The target is a DUF982 domain-containing protein from Mesorhizobium. Its site is a mostly helical surface with an adjoining stretch of loop, mixing nonpolar side chains with polar and charged ones.

Target sequence: MKGSRPVISLLDFDILSRALTSAIRESPESDSMVQARELVCLYTGKKSADQNLIAALLHASRAQLDVEASKTNRPARID

The starting design, a 90-residue minibinder: PQDILRALESEAEKEKEILVKNVFTSLANIFDNAEMEGKSDYEILEALFDVLNFILNQIEITPKQKASPGYKAMKELLPELEKRVKELSN

Co-folded model of the target and the binder:
Amino acid sequence: MKGSRPVISLLDFDILSRALTSAIRESPESDSMVQARELVCLYTGKKSADQNLIAALLHASRAQLDVEASKTNRPARID
Amino acid sequence: PQDILRALESEAEKEKEILVKNVFTSLANIFDNAEMEGKSDYEILEALFDVLNFILNQIEITPKQKASPGYKAMKELLPELEKRVKELSN
């Protein structure tokens, strides 16, 4: 099983997650899936992005932003 | 599963390796976000499992990071998450 394998380090993942969080915060009306794919392609220098990496980044970034934006102290439906 | 959230927060607070610490912070945030969205326990734990499994199996982790107590905690947490997800999936 020899060949090129794109190695995403834990440092790379952290950088991408923070960059994606900032991109969504700056342009919240934009499609976050598109933003994530563009960031990964820019970061890796490749024309395509690993779908599993995109999914993990979106989970992390959306969760971070929702916690930051939680102004109501509660989810939508209480009592 | 509040014991899982407390463990994630405790590990994030204790960890000195910043990148390992950030994994636990992200997992705690995923828990909190899913809870705020009204997700079930199953959905919360499955999301945590999917992210942690990806990190441990597809992300390059350095020997220094593997030496951290938080890395050991991740390795122990993954099978616990899998077990709880299976128990809830009836």
């Amino acid at each position: 099983m020899k060949g090129s394998r794109p190695v995403i380090s834990l440092l790379d993942f952290d950088i991408l997650s923070r960059a994606l969080t900032s991109a969504i915060r700056e342009s919240p009306e934009s499609d976050s899936m598109v933003q994530a794919r563009e960031l990964v392609c820019l970061y890796t220098g490749k024309k395509s992005a690993d779908q599993n990496l995109i999914a993990a980044l979106l989970h992390a970034s959306r969760a971070q932003l929702d916690v930051e934006a939680s102004k109501t102290n509660r989810p939508a439906r209480i009592d | 599963p509040q014991d899982i959230l407390r463990a994630l927060e405790s590990e994030a607070e204790k960890e000195k390796e910043i990148l390992v610490k950030n994994v636990f912070t992200s997992l705690a945030n995923i828990f909190d976000n899913a809870e705020m969205e009204g997700k079930s326990d199953y959905e919360i734990l499955e999301a945590l499992f999917d992210v942690l499994n990806f990190i441990l199996n597809q992300i390059e982790i350095t020997p220094k990071q593997k030496a951290s107590p938080g890395y050991k905690a991740m390795k122990e947490l993954l099978p616990e998450l899998e077990k709880r997800v299976k128990e809830l999936s009836n």

All structures and binding effects described here are computed predictions, not experimental results. Each trial makes one mutation in the current lead, which at first is the starting design.

What does D50F do in helix 3 of the binder, where the aspartate has no steady contact with the target?

Prediction: The variant is far superior by the score and becomes the current lead. F50 lies against the target's N52, A55, A56 and H59. The ring probably covers the two small alanines, a nonpolar patch poorly suited to a carboxylate.

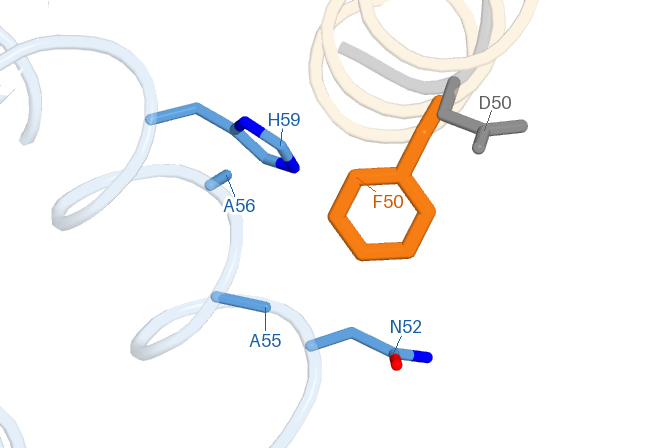
D50F is shown with the old side chain in gray, the new one in orange, and target residues N52, A55, A56 and H59 in blue. Only one of the repeated predictions is pictured each time, with dashes for its possible hydrogen bonds; the text counts only contacts that most of the models share.

The binder's D32, in helix 2, also lacks a lasting contact. How does D32I fare?

Prediction: It is superior by the score and joins F50 in the current lead. I32 meets the target's V67, and the binder's M36 now reaches target residues D66 and V67. Pairing isoleucine with valine likely extends the hydrophobic interface.

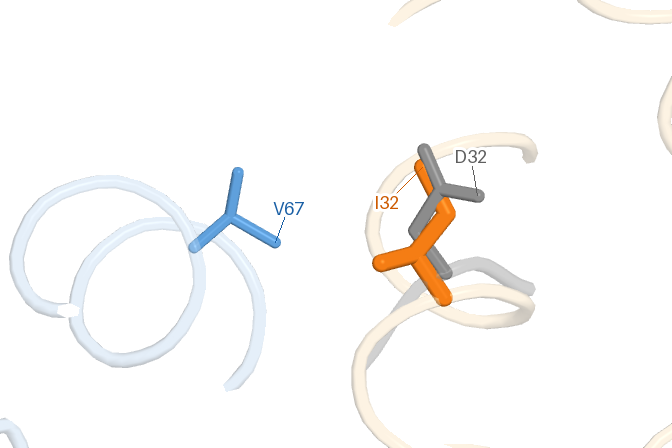
D32I is shown beside the target's V67.

In helix 2, the binder's L19 rests against the target's L10, L11 and D14. What follows from L19F?

Prediction: The result is far inferior by the score, so leucine stays. The binder can no longer be placed on the target with confidence, which leaves no contacts to explain the drop.

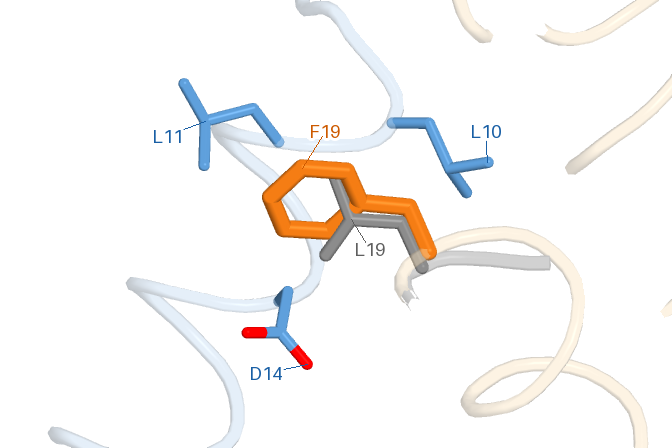
L19F appears with target residues L10, L11 and D14.

What happens when F50M replaces the helix 3 ring that covers the target's N52, A55, A56 and H59?

Prediction: Methionine is far inferior by the score, and F50 is retained. M50 touches only A55 and H59. The binder's V51 gains the target's A56, while its M36 loses the target's V67. A flexible chain seems to cover this patch less well than a broad ring.

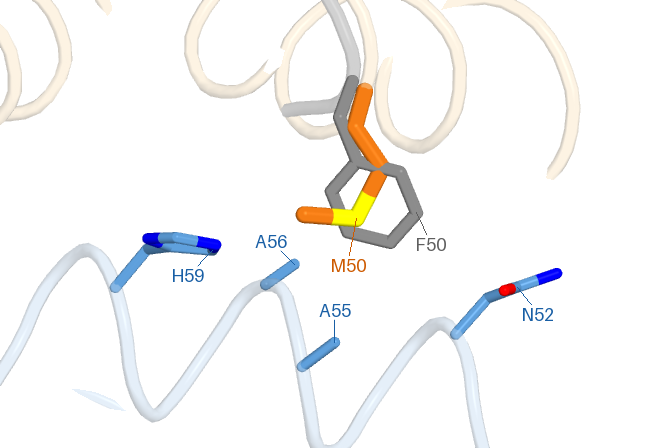
F50M is drawn among target residues N52, A55, A56 and H59.

How does L19D compare, putting an acid where the helix 2 leucine meets the target's L10, L11 and D14?

Prediction: By the score it is far inferior, and it is dropped. D19 keeps only L10. The binder's N22 loses its hydrogen bond to the target's D14, and its I32 and M36 lose the target's V67. Shorter reach and repulsion from D14 may both contribute.

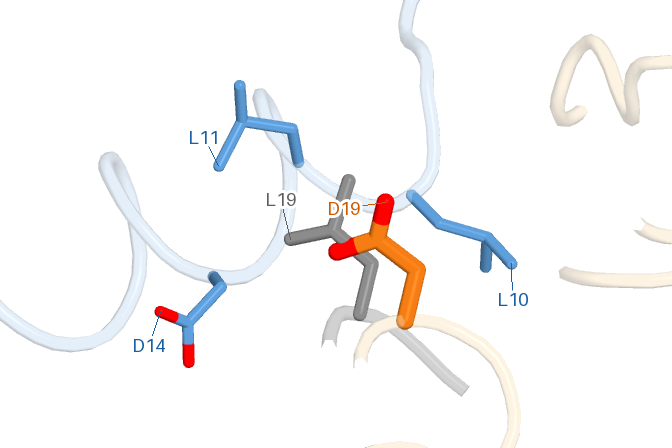
L19D is shown with the target's L10, L11 and D14.

L19A trims the same leucine, in contact with the target's L10, L11 and D14, to a methyl group. What is the effect?

Prediction: This trial is far inferior by the score, and the current lead stands. A19 touches L10 alone, suggesting that it is too short to span the patch. Elsewhere, binder N29 gains a hydrogen bond to target Q64, while binder M36 and F54 lose target V67 and F13, respectively.

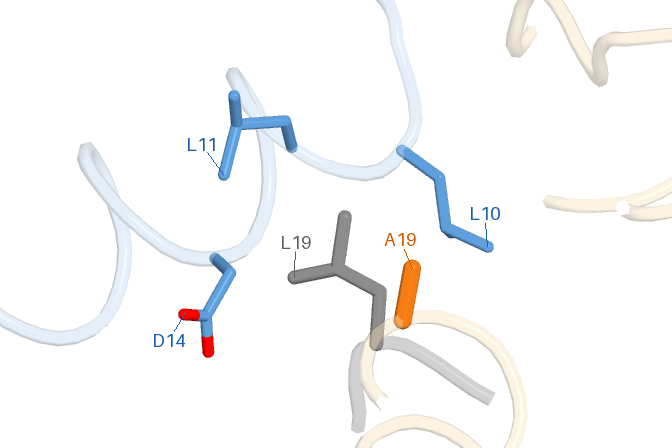
Target residues L10, L11 and D14 accompany L19A.

What about L19M, an unbranched nonpolar replacement for the leucine lying against the target's L10, L11 and D14?

Prediction: It is far inferior by the score and is not kept. M19 touches all three residues, so the contacts do not explain the result. Methionine's extra flexibility is one possible cost.

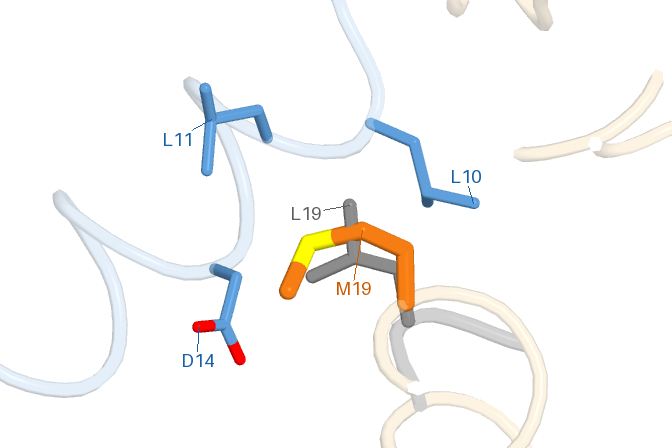
L19M appears beside the target's L10, L11 and D14.

The binder's F54, in helix 3, touches the target's F13, N52, L53 and A56. What does adding a hydroxyl through F54Y do?

Prediction: The two designs are comparable by the score, and F54 remains. Y54 forms a hydrogen bond to the target's D50 and keeps N52, L53 and A56, but loses F13. The gain and loss may cancel.

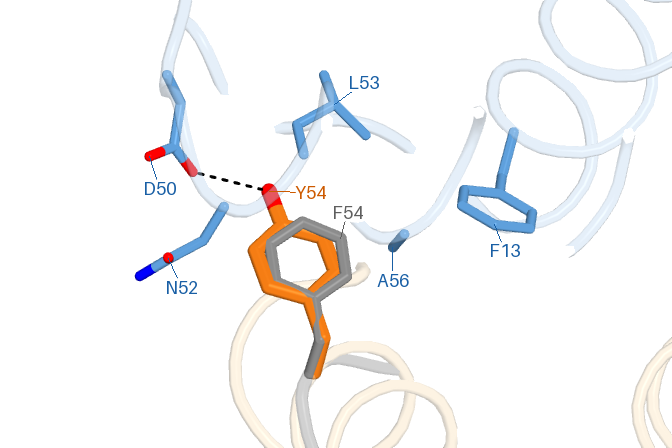
F54Y is shown with target residues F13, D50, N52, L53 and A56.

In helix 4, the binder's Q65 leans on the target's L10. How does Q65R turn out?

Prediction: Arginine is far inferior by the score, so glutamine stays. No reliable arrangement of the complex emerges. A longer, charged side chain may be hard to fit beside the leucine, though there are no contacts to confirm this.

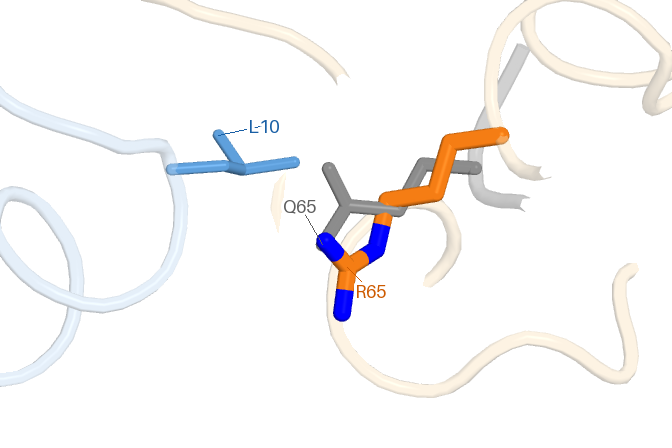
Q65R is drawn next to the target's L10.

What comes of L19P, which places proline where the helix 2 leucine contacts the target's L10, L11 and D14?

Prediction: Far inferior by the score, the variant is set aside. P19 retains only L10, and the binder's F54 loses the target's F13. Proline has little reach and no backbone NH, so it probably both uncovers the patch and strains the helix.

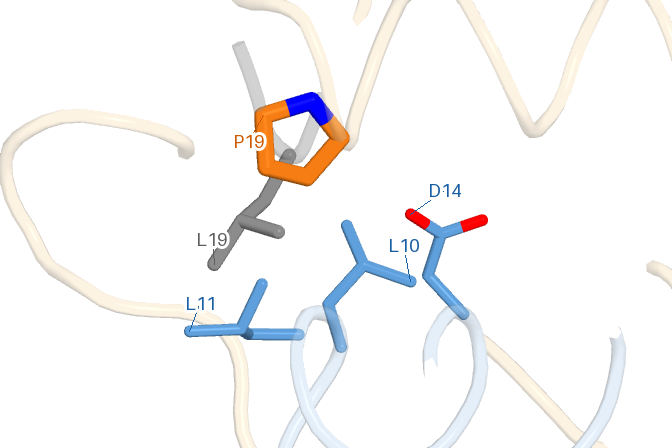
L19P is shown with target residues L10, L11 and D14.

The binder's loop residue E60 touches the target's V7 and makes backbone-to-backbone hydrogen bonds with its I8 and L10. What does E60V change?

Prediction: The score is about level, and E60 stays. V60 makes all the same contacts, likely because the hydrogen bonds do not involve the side chain.

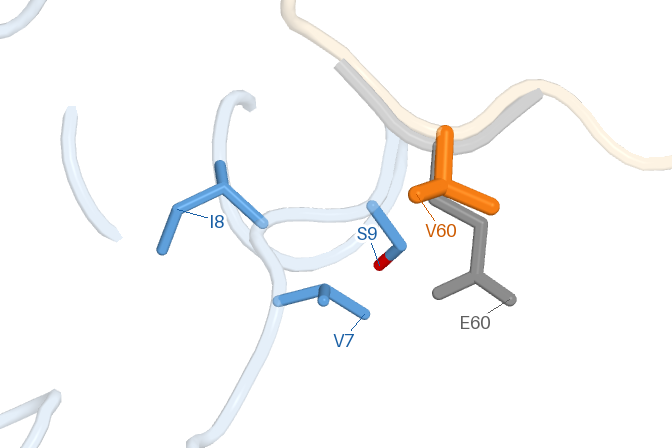
E60V appears alongside the target's V7, I8 and S9.

How does L19Q fare, with a neutral amide replacing the helix 2 leucine that meets the target's L10, L11 and D14?

Prediction: Glutamine is inferior by the score and is not carried forward. Q19 keeps L10 and L11 but not D14, and the binder's F54 loses the target's F13. Reaching both leucines may limit the penalty, although methionine reaches them too and does worse.

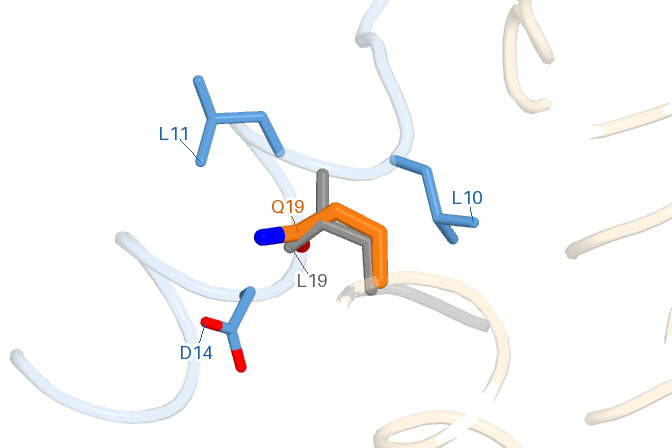
L19Q is drawn with the target's L10, L11 and D14.

The binder's N33, in helix 2, sits against the target's A63 and D66. What results from N33S?

Prediction: Serine is superior by the score and enters the current lead alongside F50 and I32. S33 keeps both contacts and adds a hydrogen bond to D66, while the binder's M36 loses the target's V67. The short hydroxyl side chain appears well placed to donate to the carboxylate.

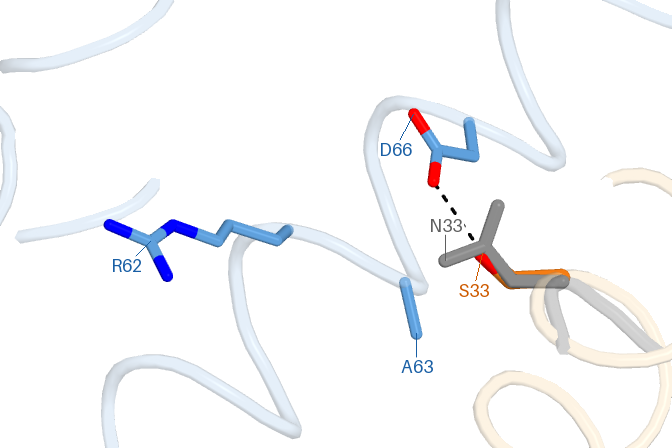
N33S is shown with target residues R62, A63 and D66.

What happens when I59V shortens the binder loop residue that contacts the target's I8, S9, L10 and F13?

Prediction: The variant is roughly equal by the score, and I59 is retained. V59 loses only F13, while the binder's I55 picks up the target's L10 and F13, which may compensate.

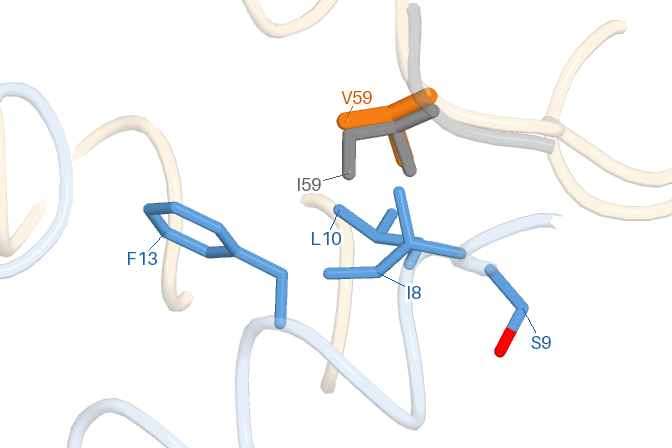
I59V appears among the target's I8, S9, L10 and F13.

E60D shortens the loop glutamate that touches the target's V7 and pairs with the backbone of its I8 and L10. How does it compare?

Prediction: The score barely differs, so the current lead is unchanged. D60 preserves every contact, again suggesting that the backbone matters more here than the side chain.

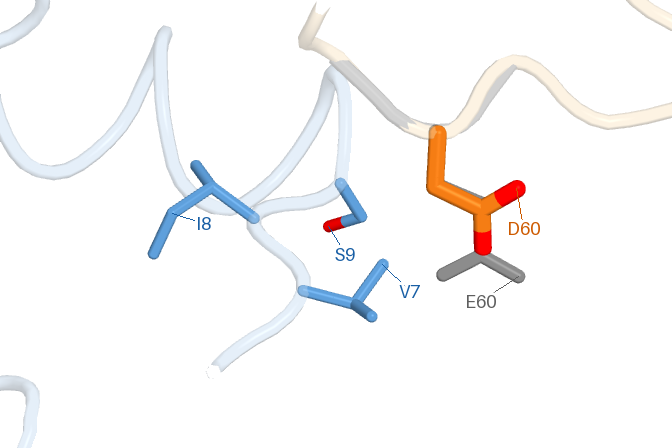
E60D is drawn beside target residues V7, I8 and S9.

What is the outcome of L19Y, which puts a phenol ring where the helix 2 leucine touches the target's L10, L11 and D14?

Prediction: Tyrosine is on a par with leucine by the score, and L19 stays. Y19 keeps all three contacts, though the binder's F54 loses the target's F13. Bulk alone therefore seems unlikely to account for the phenylalanine result, and the contacts do not reveal why the two rings differ.

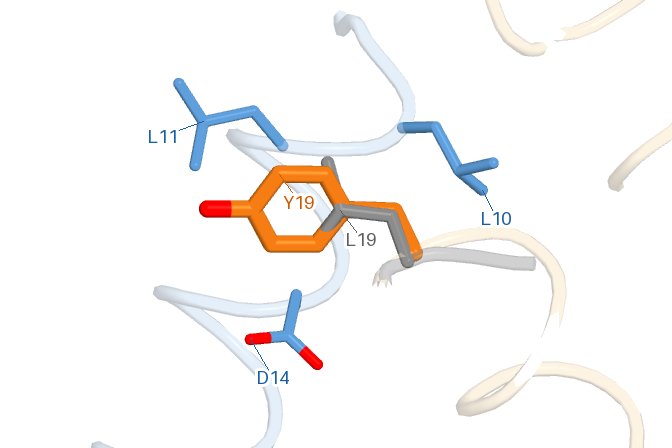
L19Y is shown with the target's L10, L11 and D14.

In helix 3, the binder's A47 only grazes the target's H59. What does A47V do?

Prediction: It makes little difference to the score and is not adopted. V47 makes fuller contact with H59, perhaps adding little because the binder's I30, F50 and V51 already touch that histidine.

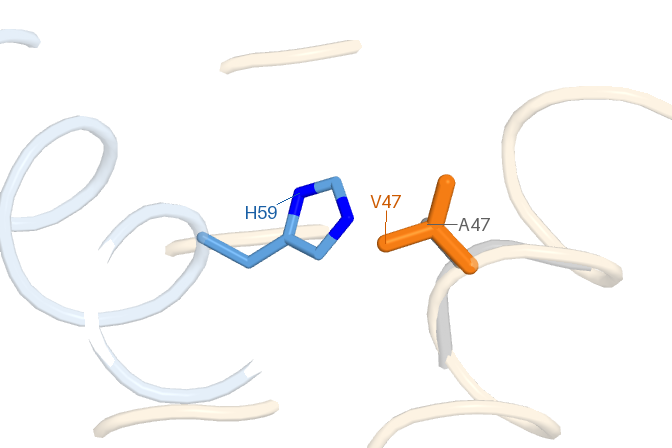
A47V appears next to the target's H59.

The binder's N29, in helix 2, lies against the target's A63, Q64 and V67. How does N29W fare?

Prediction: The designs are about even by the score, and N29 remains. W29 touches the same three residues, so the large ring apparently finds nothing further to engage.

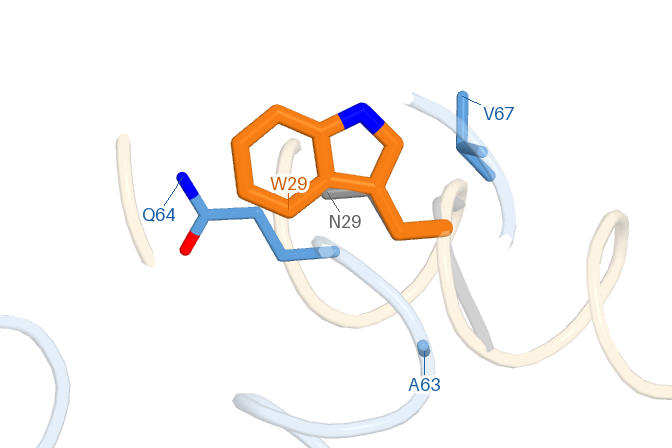
N29W is drawn with target residues A63, Q64 and V67.

The best design overall carries D50F, D32I and N33S. It is far superior to the start by the score, and its interface is predicted with confidence.

Final sequence: PQDILRALESEAEKEKEILVKNVFTSLANIFISAEMEGKSDYEILEALFFVLNFILNQIEITPKQKASPGYKAMKELLPELEKRVKELSN

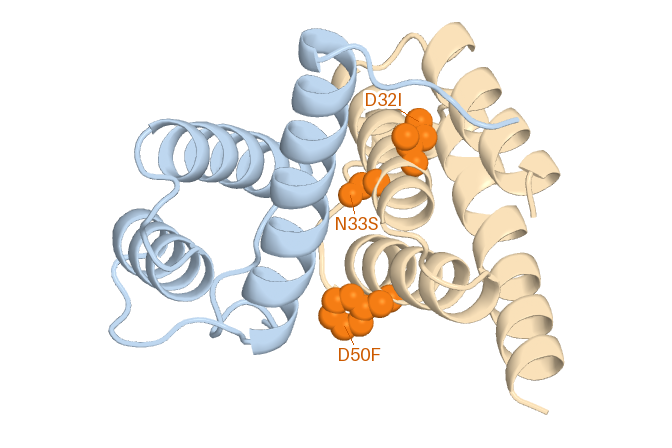
The whole final complex is shown with the target in pale blue, the binder in pale orange, and the side chains that differ from the start as orange spheres.

Against this target, the predictions favor a broad nonpolar ring at binder position 50, covering the target's N52, A55, A56 and H59, with phenylalanine or tyrosine nearby at position 54. In helix 2 of the binder, they favor a hydrophobic residue such as isoleucine at 32, against the target's V67, and a small hydrogen-bond donor such as serine at 33, facing the target's D66. Binder position 19 does best with leucine or tyrosine spanning the target's L10, L11 and D14.

The binder's loop is more tolerant: isoleucine or valine serves at 59, and glutamate, aspartate or valine at 60 all preserve the backbone pairing with the target. Extra bulk at binder positions 29 and 47 brings no predicted gain. The changes to avoid for predicted binding are methionine at 50, arginine in place of glutamine at 65, a return to aspartate at 32 or 50, and alanine, aspartate, proline, methionine, phenylalanine or, less severely, glutamine at 19.